# Side-chain replacements in a minibinder against a Calx-beta domain protein

The target was a Calx-beta domain protein from Methylobrevis pamukkalensis.

Target sequence: MGTWYCLHASGTAVNLTDTTDETVMRSVTVPGGAPGIHGCVLVWALWSYTNSATAKTIRVRSGGLTGDIIVEIAPTTTATIITTRVIGMAGSLTSQVSFQASDADGIGTGSSGVTTGGQDYGADVVIAFTGQPGSTSANINLLRSEVWILHAA

Starting binder sequence: MLGIKLVSQSNDDSAVFESDSGKKLFFYYLRGDKYNVTVVSKDDETGETTQDSAKGLTYDEAIEWMEEQV

Structure prediction before any mutation:
């Protein structure tokens, strides 16, 4: 028997501007062992950003600011995106698989193959929602974020 | 365990418990005789969660700690 738990949900917006550095906009700590060796972490976010030719890079990382890139999208002439990803434990708390990072919603087919991760989910792992504006005048907003845990039997 | 219900278990490597008050407790075997436990509470008004952990406990210490969190 398994269980889903909403570890984090927030509709409080975070704005990022005046930088071109990758910046953590929200951090969520997954407790060590929480998914079990067959469970997963589900990450979901709604973003908005300046509609311009400048790239606004949006990432979700497993393992903090220097962790594995799970989602990496650099939209330009759009204004909003949903990012979603299931970070699946691959039979071990030190091995993860997920859909290719270059697809925002993590559904359908992809040309880049599976994203693999090597974070130790037997210890606490920080999920980081980050932005990296392509210019100091560009804005990235994180409008909503959710992190769910499936503990699989 | 007083006030705590097992809601998920995986081959004795990890388990999830729920307290009568609705807290989630993430229980994880580390190695040897050591366990980690994290309790997650949610504020019903804001939806925000808080976490508190006790790490490197023996099994009996982990059970006792979880019972103190409910």
């Amino acid at each position: 028997m398994g269980t889903w738990y909403c570890l984090h949900a927030s509709g409080t917006a975070v704005n990022l501007t005046d930088t071109t550095d990758e910046t953590v906009m929200r951090s969520v700590t997954v407790p060590g062992g929480a998914p079990g060796i067959h469970g997963c972490v589900l990450v979901w976010a709604l973003w908005s950003y300046t509609n311009s030719a400048t790239a606004k890079t949006i990432r979700v990382r497993s393992g903090g600011l220097t962790g594995d890139i799970i989602v990496e999208i650099a939209p330009t002439t759009t204004a909003t995106i949903i990012t979603t990803r299931v970070i699946g434990m691959a039979g071990s708390l030190t091995s993860q698989v997920s859909f290719q990072a270059s697809d925002a919603d993590g559904i359908g087919t992809g040309s880049s193959g599976v994203t693999t991760g090597g974070q130790d989910y037997g210890a606490d792992v920080v999920i980081a929602f980050t932005g990296q504006p392509g210019s100091t005048s560009a804005n990235i907003n994180l409008l909503r974020s959710e992190v769910w845990i499936l503990h699989a039997a | 365990m007083l006030g705590i219900k097992l809601v998920s278990q995986s081959n004795d490597d990890s388990a999830v418990f729920e307290s009568d008050s609705g807290k989630k407790l993430f229980f994880y075997y580390l190695r040897g005789d050591k366990y980690n436990v994290t309790v997650v509470s949610k504020d019903d008004e804001t939806g925000e969660t808080t976490q508190d952990s006790a790490k490197g406990l023996t099994y009996d210490e982990a059970i006792e700690w979880m019972e103190e969190q409910v």

All structures and binding outcomes were estimated by computation, and none was measured.

## Ser14→Asn and Glu64→Lys

Ser14→Asn and Glu64→Lys were predicted to reduce affinity relative to the starting design, the initial template. One placed an amide in the binder's second strand, and the other reversed a charge in its helix. Neither sequence docked convincingly, so contacts could not explain the difference, and the template was kept.

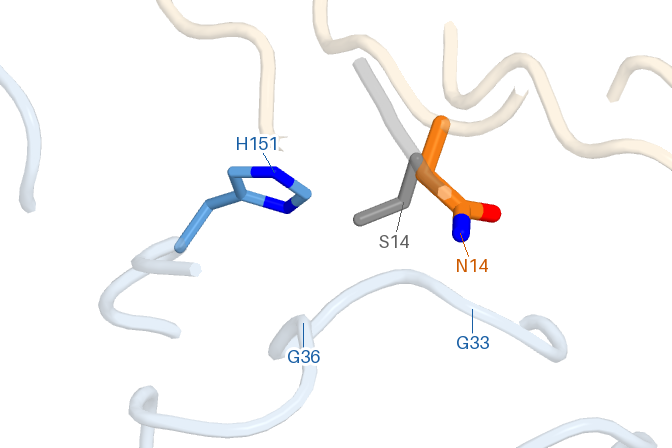
Ser14→Asn with target Gly33, Gly36 and His151, showing the old side chain in gray, the new one in orange and the target's residues in blue. Each close-up shows one of several predicted models, with close polar atoms joined by dashes; only those that persist from model to model count as bonds in the text.

## Phe26→His

With Phe26→His, the modelled interface was likely worse than the template's. The replacement put a smaller, more polar ring in the third strand, but the binder's position remained too uncertain to interpret, and histidine was not retained.

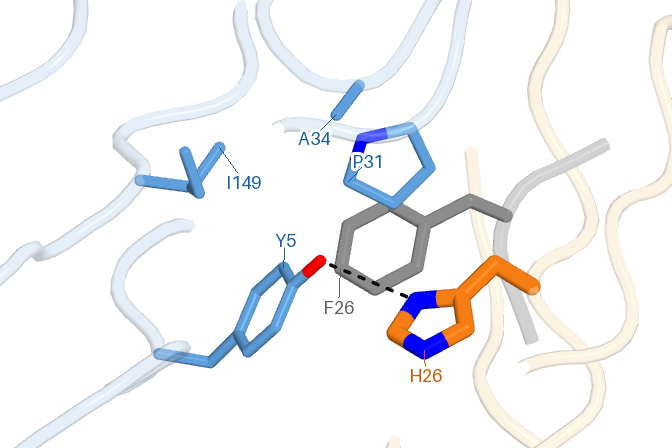
Phe26→His with target Tyr5, Pro31, Ala34 and Ile149.

## Ser14→Asn and Phe27→Val

The computed outcome of Ser14→Asn with Phe27→Val was a loss of engagement. The pair enlarged a polar residue in the second strand and trimmed a hydrophobic one in the third. No reliable contacts emerged, and the template stayed unchanged.

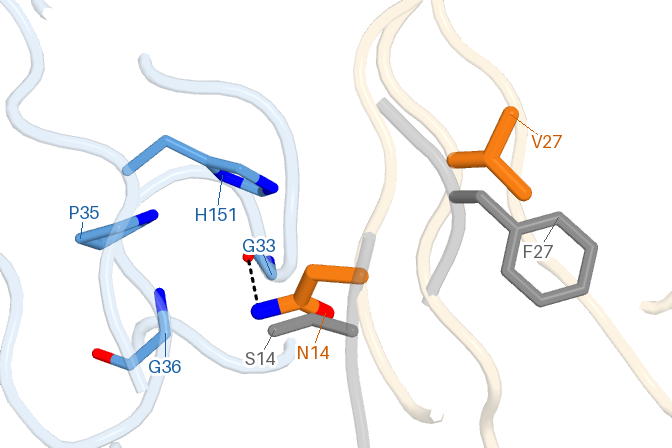
The Ser14→Asn and Phe27→Val variant near target Gly33, Pro35, Gly36 and His151.

## Ser10→Tyr and Ser14→Thr

The sequence containing Ser10→Tyr and Ser14→Thr was predicted to bind more loosely. Both replacements kept a hydroxyl while adding bulk, in the first and second strands respectively. This variant also lacked a dependable binding mode and was set aside.

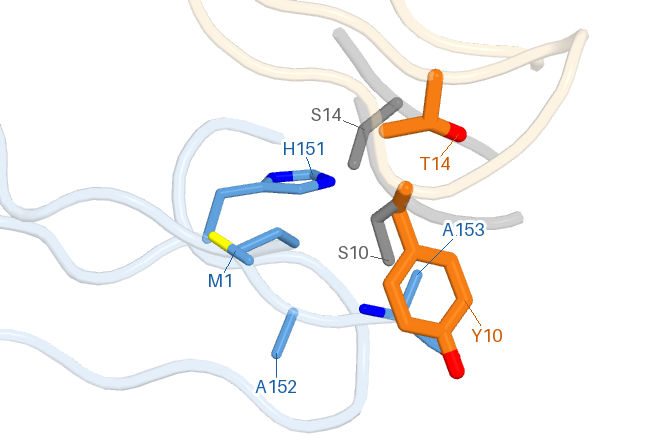
Ser10→Tyr and Ser14→Thr near target Met1, His151, Ala152 and Ala153, with the old binder superposed on the new pose.

## Lys24→Ala and Val40→Ile

With Lys24→Ala and Val40→Ile, the binder was expected to bind far better, and this variant became the template. A defined complex now appeared, in which Ile40, in the fourth strand, rested against target Leu7. Ala24, in the third strand, made no consistent target contact. Isoleucine's extra carbon may have improved the hydrophobic fit, although removing the lysine could have helped indirectly, and the two effects were not separated.

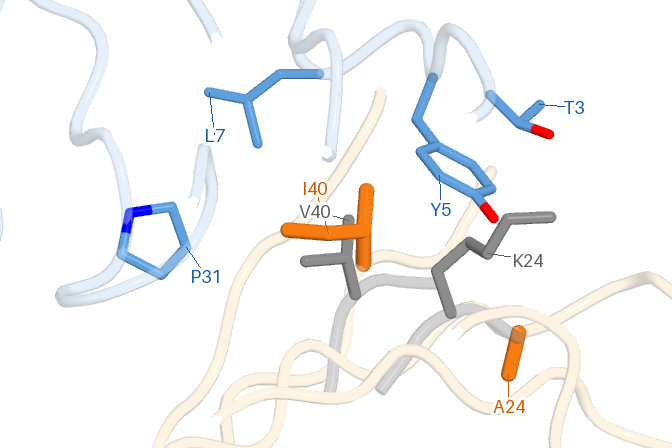
Val40→Ile and Lys24→Ala with target Thr3, Tyr5, Leu7 and Pro31.

## Thr49→Leu

Thr49→Leu was predicted to enhance affinity and was carried forward. In the fifth strand, threonine had hydrogen-bonded to the backbone of target Leu7, whereas leucine lay against both Cys6 and Leu7. Because this replacement was made alone, it suggested that nonpolar coverage of this target strand was worth more than the hydrogen bond.

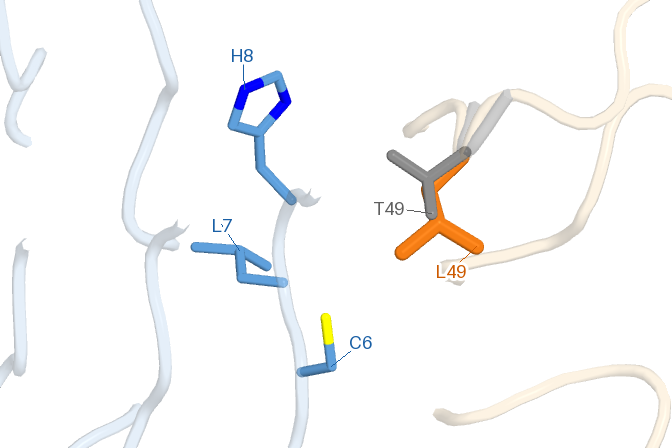
Thr49→Leu with target Cys6, Leu7 and His8.

## Leu25→Glu and Gln51→His

The modelled interface with Leu25→Glu and Gln51→His was likely much worse than the template's, and the binder no longer docked reliably. Leu25, in the third strand, had leaned on target Tyr5, while Gln51, in the fifth, had touched target Thr29 and hydrogen-bonded to its backbone. Either a charge against the aromatic ring or histidine's different hydrogen-bonding geometry could have been responsible. Both were discarded.

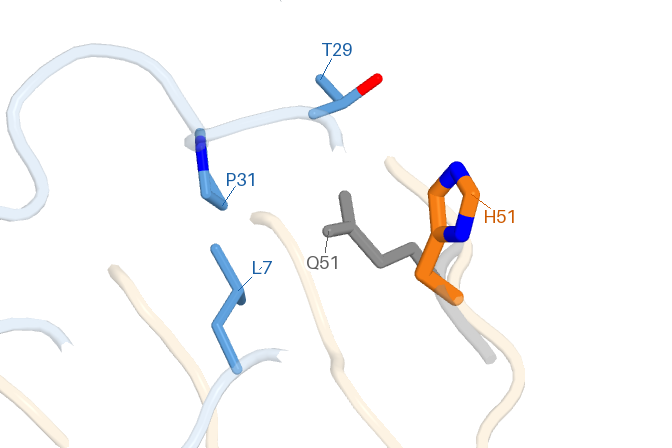
Gln51→His with target Leu7, Thr29 and Pro31, the variant superposed on the earlier design's pose.

## Ser8→Met and Tyr29→Asp

Ser8→Met with Tyr29→Asp produced a large loss in computed engagement, left no clear binding mode and was not kept. Ser8, in the first strand, had hydrogen-bonded to target His151 and the backbone of Met1, which methionine's side chain was poorly equipped to do. Binder Tyr29, in the third strand, had covered target Gly32, Gly33, Leu93 and Gly122. Glycine-rich loops offer flat surfaces for a ring, and a short, charged aspartate was probably a poor substitute.

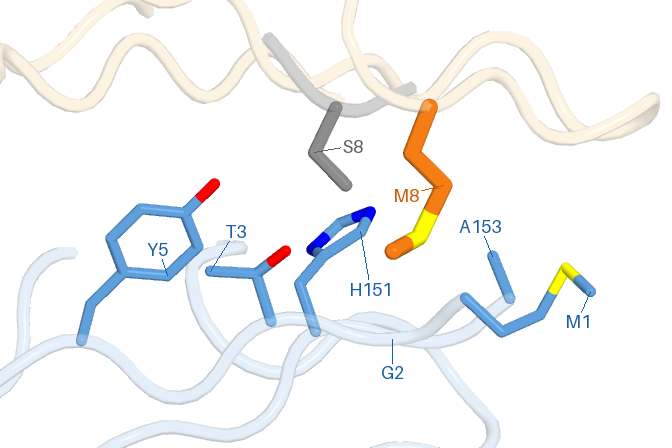
Ser8→Met with target Met1, Gly2, Thr3, Tyr5, His151 and Ala153.

## Arg31→Glu

The sequence containing Arg31→Glu was predicted to bind far more loosely, so arginine stayed. From the third strand, Arg31 had formed a salt bridge with target Asp120 and a hydrogen bond to the backbone of Gly122. Glutamate could supply neither and would probably repel the aspartate, consistent with the disappearance of a well-defined complex.

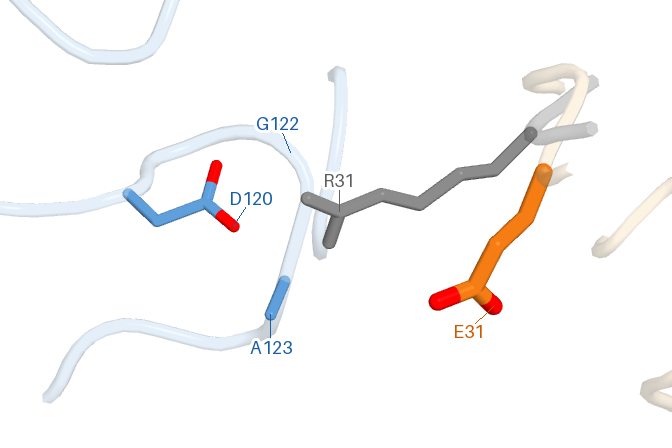
Arg31→Glu with target Asp120, Gly122 and Ala123.

## Val7→Tyr and Leu49→Ile

After Val7→Tyr and Leu49→Ile, the binder was expected to bind much worse, and the pair was dropped. Binder Val7, in the first strand, had contacted target Tyr5, and Leu49 had covered target Cys6 and Leu7. The variant could not be placed reliably. Tyrosine may have crowded the site, or isoleucine's branch near the backbone may have fitted less well than leucine's.

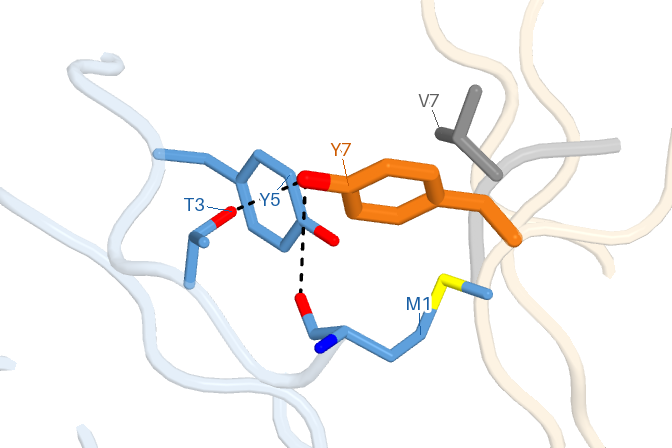
Val7→Tyr with target Met1, Thr3 and Tyr5.

## Ser14→Asn and Phe27→Val on the Ala24, Ile40, Leu49 template

Ser14→Asn and Phe27→Val were now predicted to enhance affinity greatly, and the variant became the template. Asn14 kept serine's hydrogen bonds to target His151 and the Gly33 backbone, although a main-chain bond to His151 disappeared. Val27 retained phenylalanine's contacts with target Tyr5, Pro31 and Ala34 but no longer reached Ile149. Binder Val7 and Val16 left Tyr5, while Val16 met target Thr3 and Ser8 settled against Gly2 and Thr3.

The smaller residue at position 27 may have let the binder reseat, although neither replacement was isolated. The same pair had fared worse in the starting design, so its benefit apparently depended on the intervening changes.

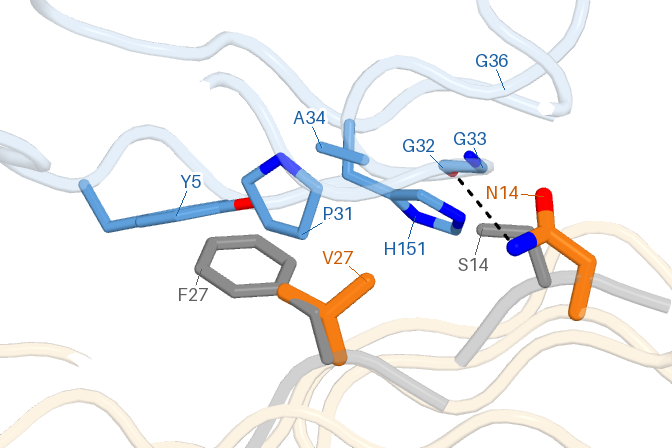
Phe27→Val and Ser14→Asn with target Tyr5, Pro31, Gly32, Gly33, Ala34, Gly36 and His151.

## Gln9→Glu and Val16→Ile

With Gln9→Glu and Val16→Ile, the predicted interface was likely worse, and the template was kept. Position 9 only grazed the target with either side chain. In the second strand, Ile16 stayed against target His151 but exchanged Thr3 for Tyr5. Asn14 gained packing against target Gly33, while Ser8 lost Gly2 and Thr3 and Gln51 lost Leu7. The larger isoleucine may have partly undone the preceding rearrangement.

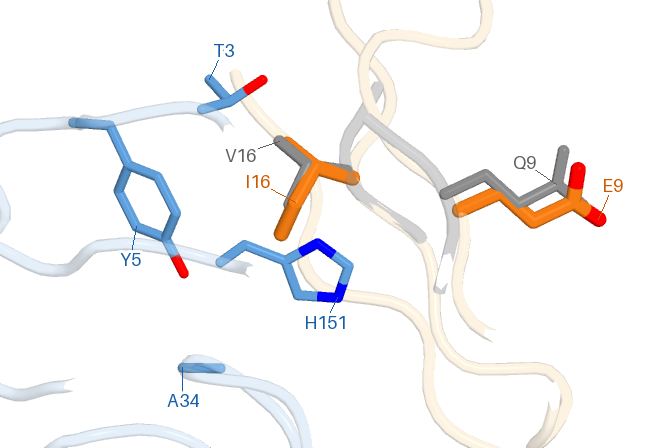
Val16→Ile and Gln9→Glu with target Thr3, Tyr5, Ala34 and His151.

## Ala15→Val and Tyr29→Trp

The computed outcome of Ala15→Val with Tyr29→Trp was a large loss, and neither was retained. Position 15, in the second strand, remained in marginal contact with target His151. Trp29 covered the same residues as tyrosine and added a hydrogen bond to the target Gly122 backbone. Leu49 also reached target His8, but Val27 lost Pro31. Added bulk may have shifted the binder, though the contacts did not explain so large a decline.

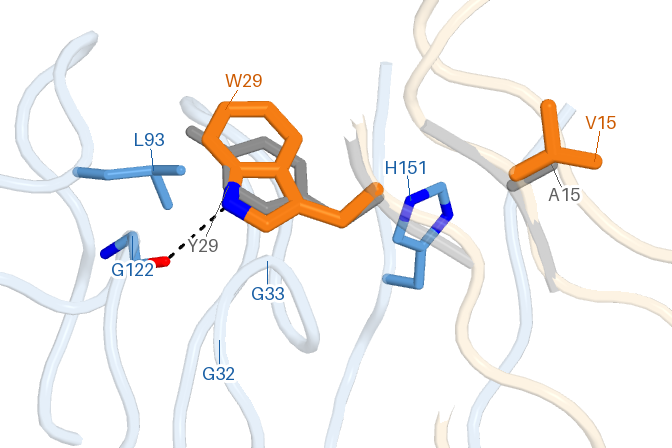
Tyr29→Trp and Ala15→Val with target Gly32, Gly33, Leu93, Gly122 and His151.

## Glu48→Asp

The sequence containing Glu48→Asp was predicted to bind about as tightly as the template, which stayed in place. Glu48, in the fifth strand, had hydrogen-bonded to target Ser10 and Thr12, whereas the shorter aspartate made no lasting contact. These bonds therefore seemed to contribute little, perhaps because water could satisfy the same groups.

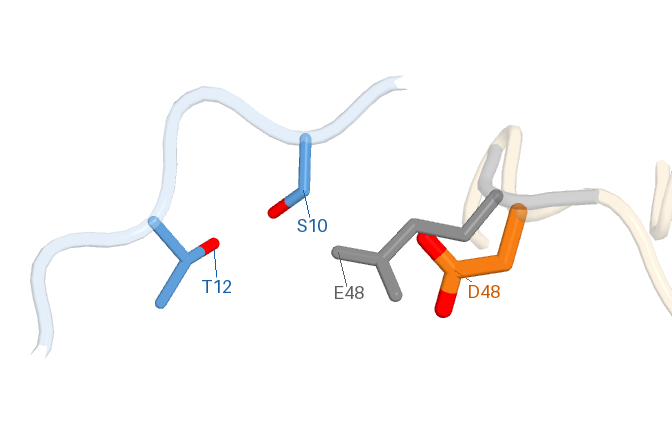
Glu48→Asp with target Ser10 and Thr12.

## Glu48→Trp and Leu49→Pro

With Glu48→Trp and Leu49→Pro, the binder was expected to bind far worse, and both were discarded. Trp48 traded glutamate's hydrogen bonds for packing on target Ala9 and Ser10. Pro49 touched target Cys6, Leu7 and His8, but Val27 again lost Pro31. Since the bonds at position 48 had appeared dispensable, likelier causes were tryptophan's bulk or distortion of the strand by proline, which lacks a backbone amide hydrogen.

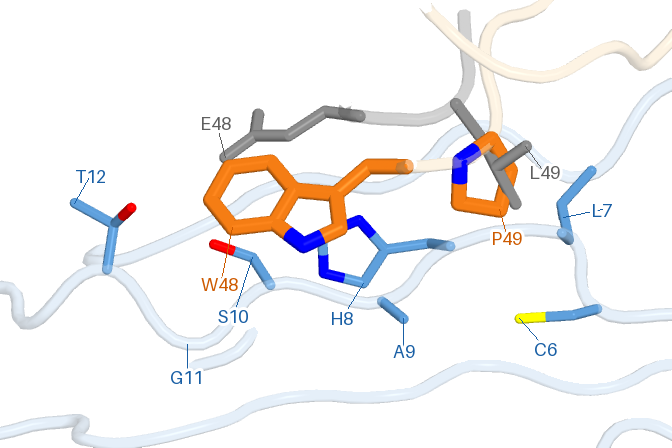
Leu49→Pro and Glu48→Trp with target Cys6, Leu7, His8, Ala9, Ser10, Gly11 and Thr12.

## Ser8→Phe and Ala15→Ser

Ser8→Phe and Ala15→Ser were predicted to reduce affinity sharply, left no trustworthy complex and were not kept. Ala15 had only brushed target His151, whereas Ser8 had nestled among Gly2, Thr3 and His151, bonding to the histidine and the Met1 backbone. Like methionine, phenylalanine was large and lacked a hydroxyl, suggesting that this site needed a small polar residue, although neither was tested alone.

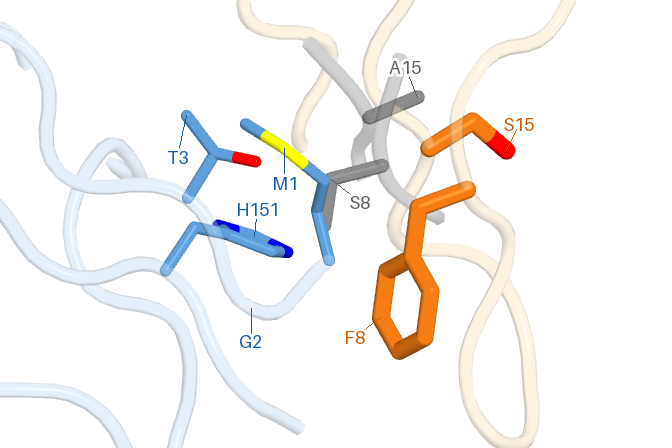
Ser8→Phe and Ala15→Ser with target Met1, Gly2, Thr3 and His151.

## Leu25→Phe and Arg31→Lys

The modelled interface with Leu25→Phe and Arg31→Lys was likely far worse, and the template was retained. The binding mode became uncertain although both replacements were conservative. Phenylalanine may have been too bulky against target Tyr5. Lysine kept the charge but lacked arginine's broad guanidinium group, and may have been unable to engage target Asp120 and the Gly122 backbone together.

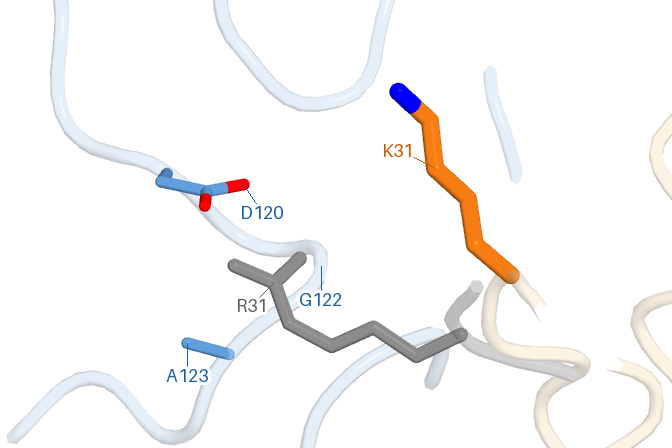
Arg31→Lys with target Asp120, Gly122 and Ala123, the variant superposed on the earlier design's pose.

## Gln9→Asn and Lys55→Tyr

Gln9→Asn with Lys55→Tyr brought a large loss of predicted engagement and was not carried forward. Asn9, like glutamine, only skimmed target Met1 and His151. In the fifth strand, Tyr55 hydrogen-bonded to and packed against target Asp124, where lysine had formed a salt bridge. Losing that charge pairing was the more plausible cause.

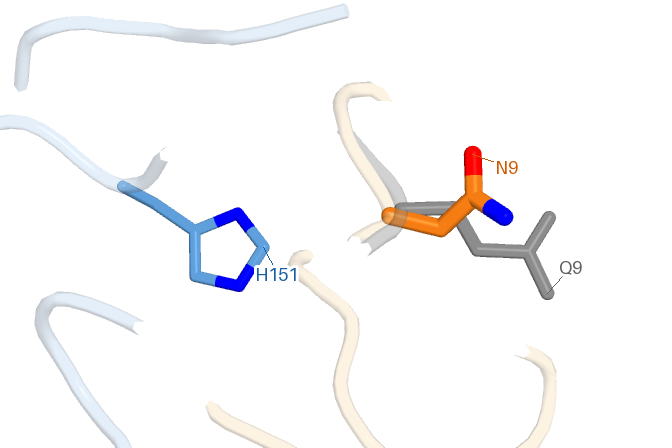
Gln9→Asn with target His151.

## Ser10→Ala and Gln51→Met

The sequence containing Ser10→Ala and Gln51→Met was predicted to bind much more loosely and was set aside. Binder Ala10 preserved serine's contact with target Ala153. Met51 lay against target Leu7, Thr29 and Pro31 but lacked glutamine's hydrogen bond to the Thr29 backbone, and Val27 lost Pro31. The added nonpolar contact apparently did not compensate for these changes.

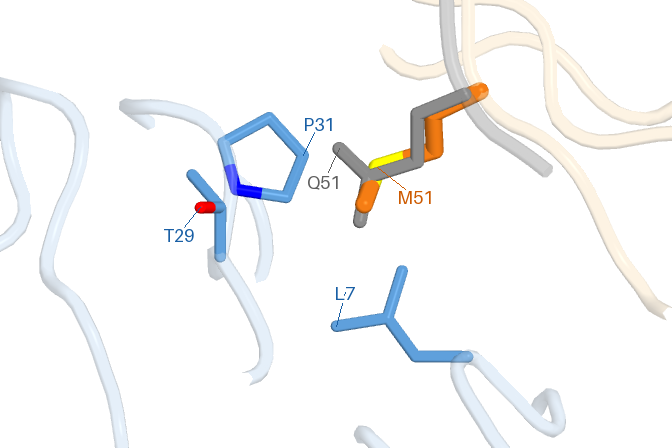
Gln51→Met with target Leu7, Thr29 and Pro31.

## The resulting design and the target's preferences

The best design carried Ser14→Asn, Lys24→Ala, Phe27→Val, Val40→Ile and Thr49→Leu. It had a confidently modelled interface and was predicted to bind far better than the starting design.

Final binder sequence: MLGIKLVSQSNDDNAVFESDSGKALFVYYLRGDKYNVTVISKDDETGELTQDSAKGLTYDEAIEWMEEQV

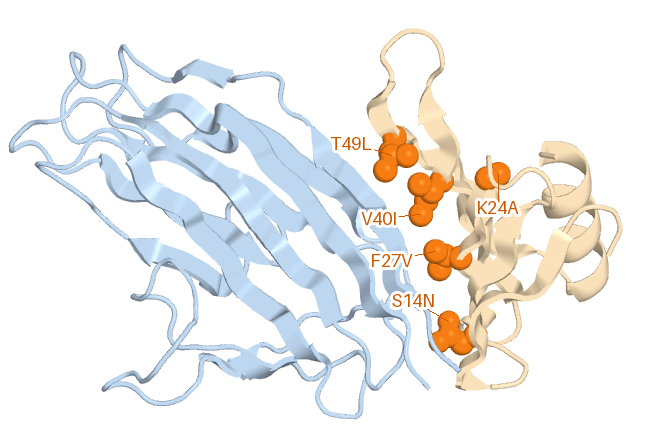
The whole final complex, with the target in pale blue, the binder in pale orange and the side chains that differ from the start as orange spheres.

The predictions favored moderately sized aliphatic residues over the target's N-terminal strand: binder Val7 and Val16 on Thr3, Leu25 and Val27 on Tyr5, Ile40 on Tyr5 and Leu7, and Leu49 on Cys6 and Leu7. Binder Val27 and Thr38 also covered target Pro31, and Tyr29 laid its ring on the glycine-rich loops.

Around this core, they favored compact hydrogen-bonding residues at binder positions 8 and 14 beside target His151, and glutamine at 51 for the target Thr29 backbone. Positive charges suited the acidic loop, with Arg31 facing target Asp120 and Lys55 facing Asp124. Binder position 48 tolerated either acidic residue.

The predictions most directly disfavored a negative charge at binder position 31. Evidence from paired replacements also argued against bulky residues at 7, 8 and 25, a charge at 25, aspartate or tryptophan at 29, proline at 49, and removing the charge at 55. Overall, they favored a close fit with matched polar partners over simply adding contacts.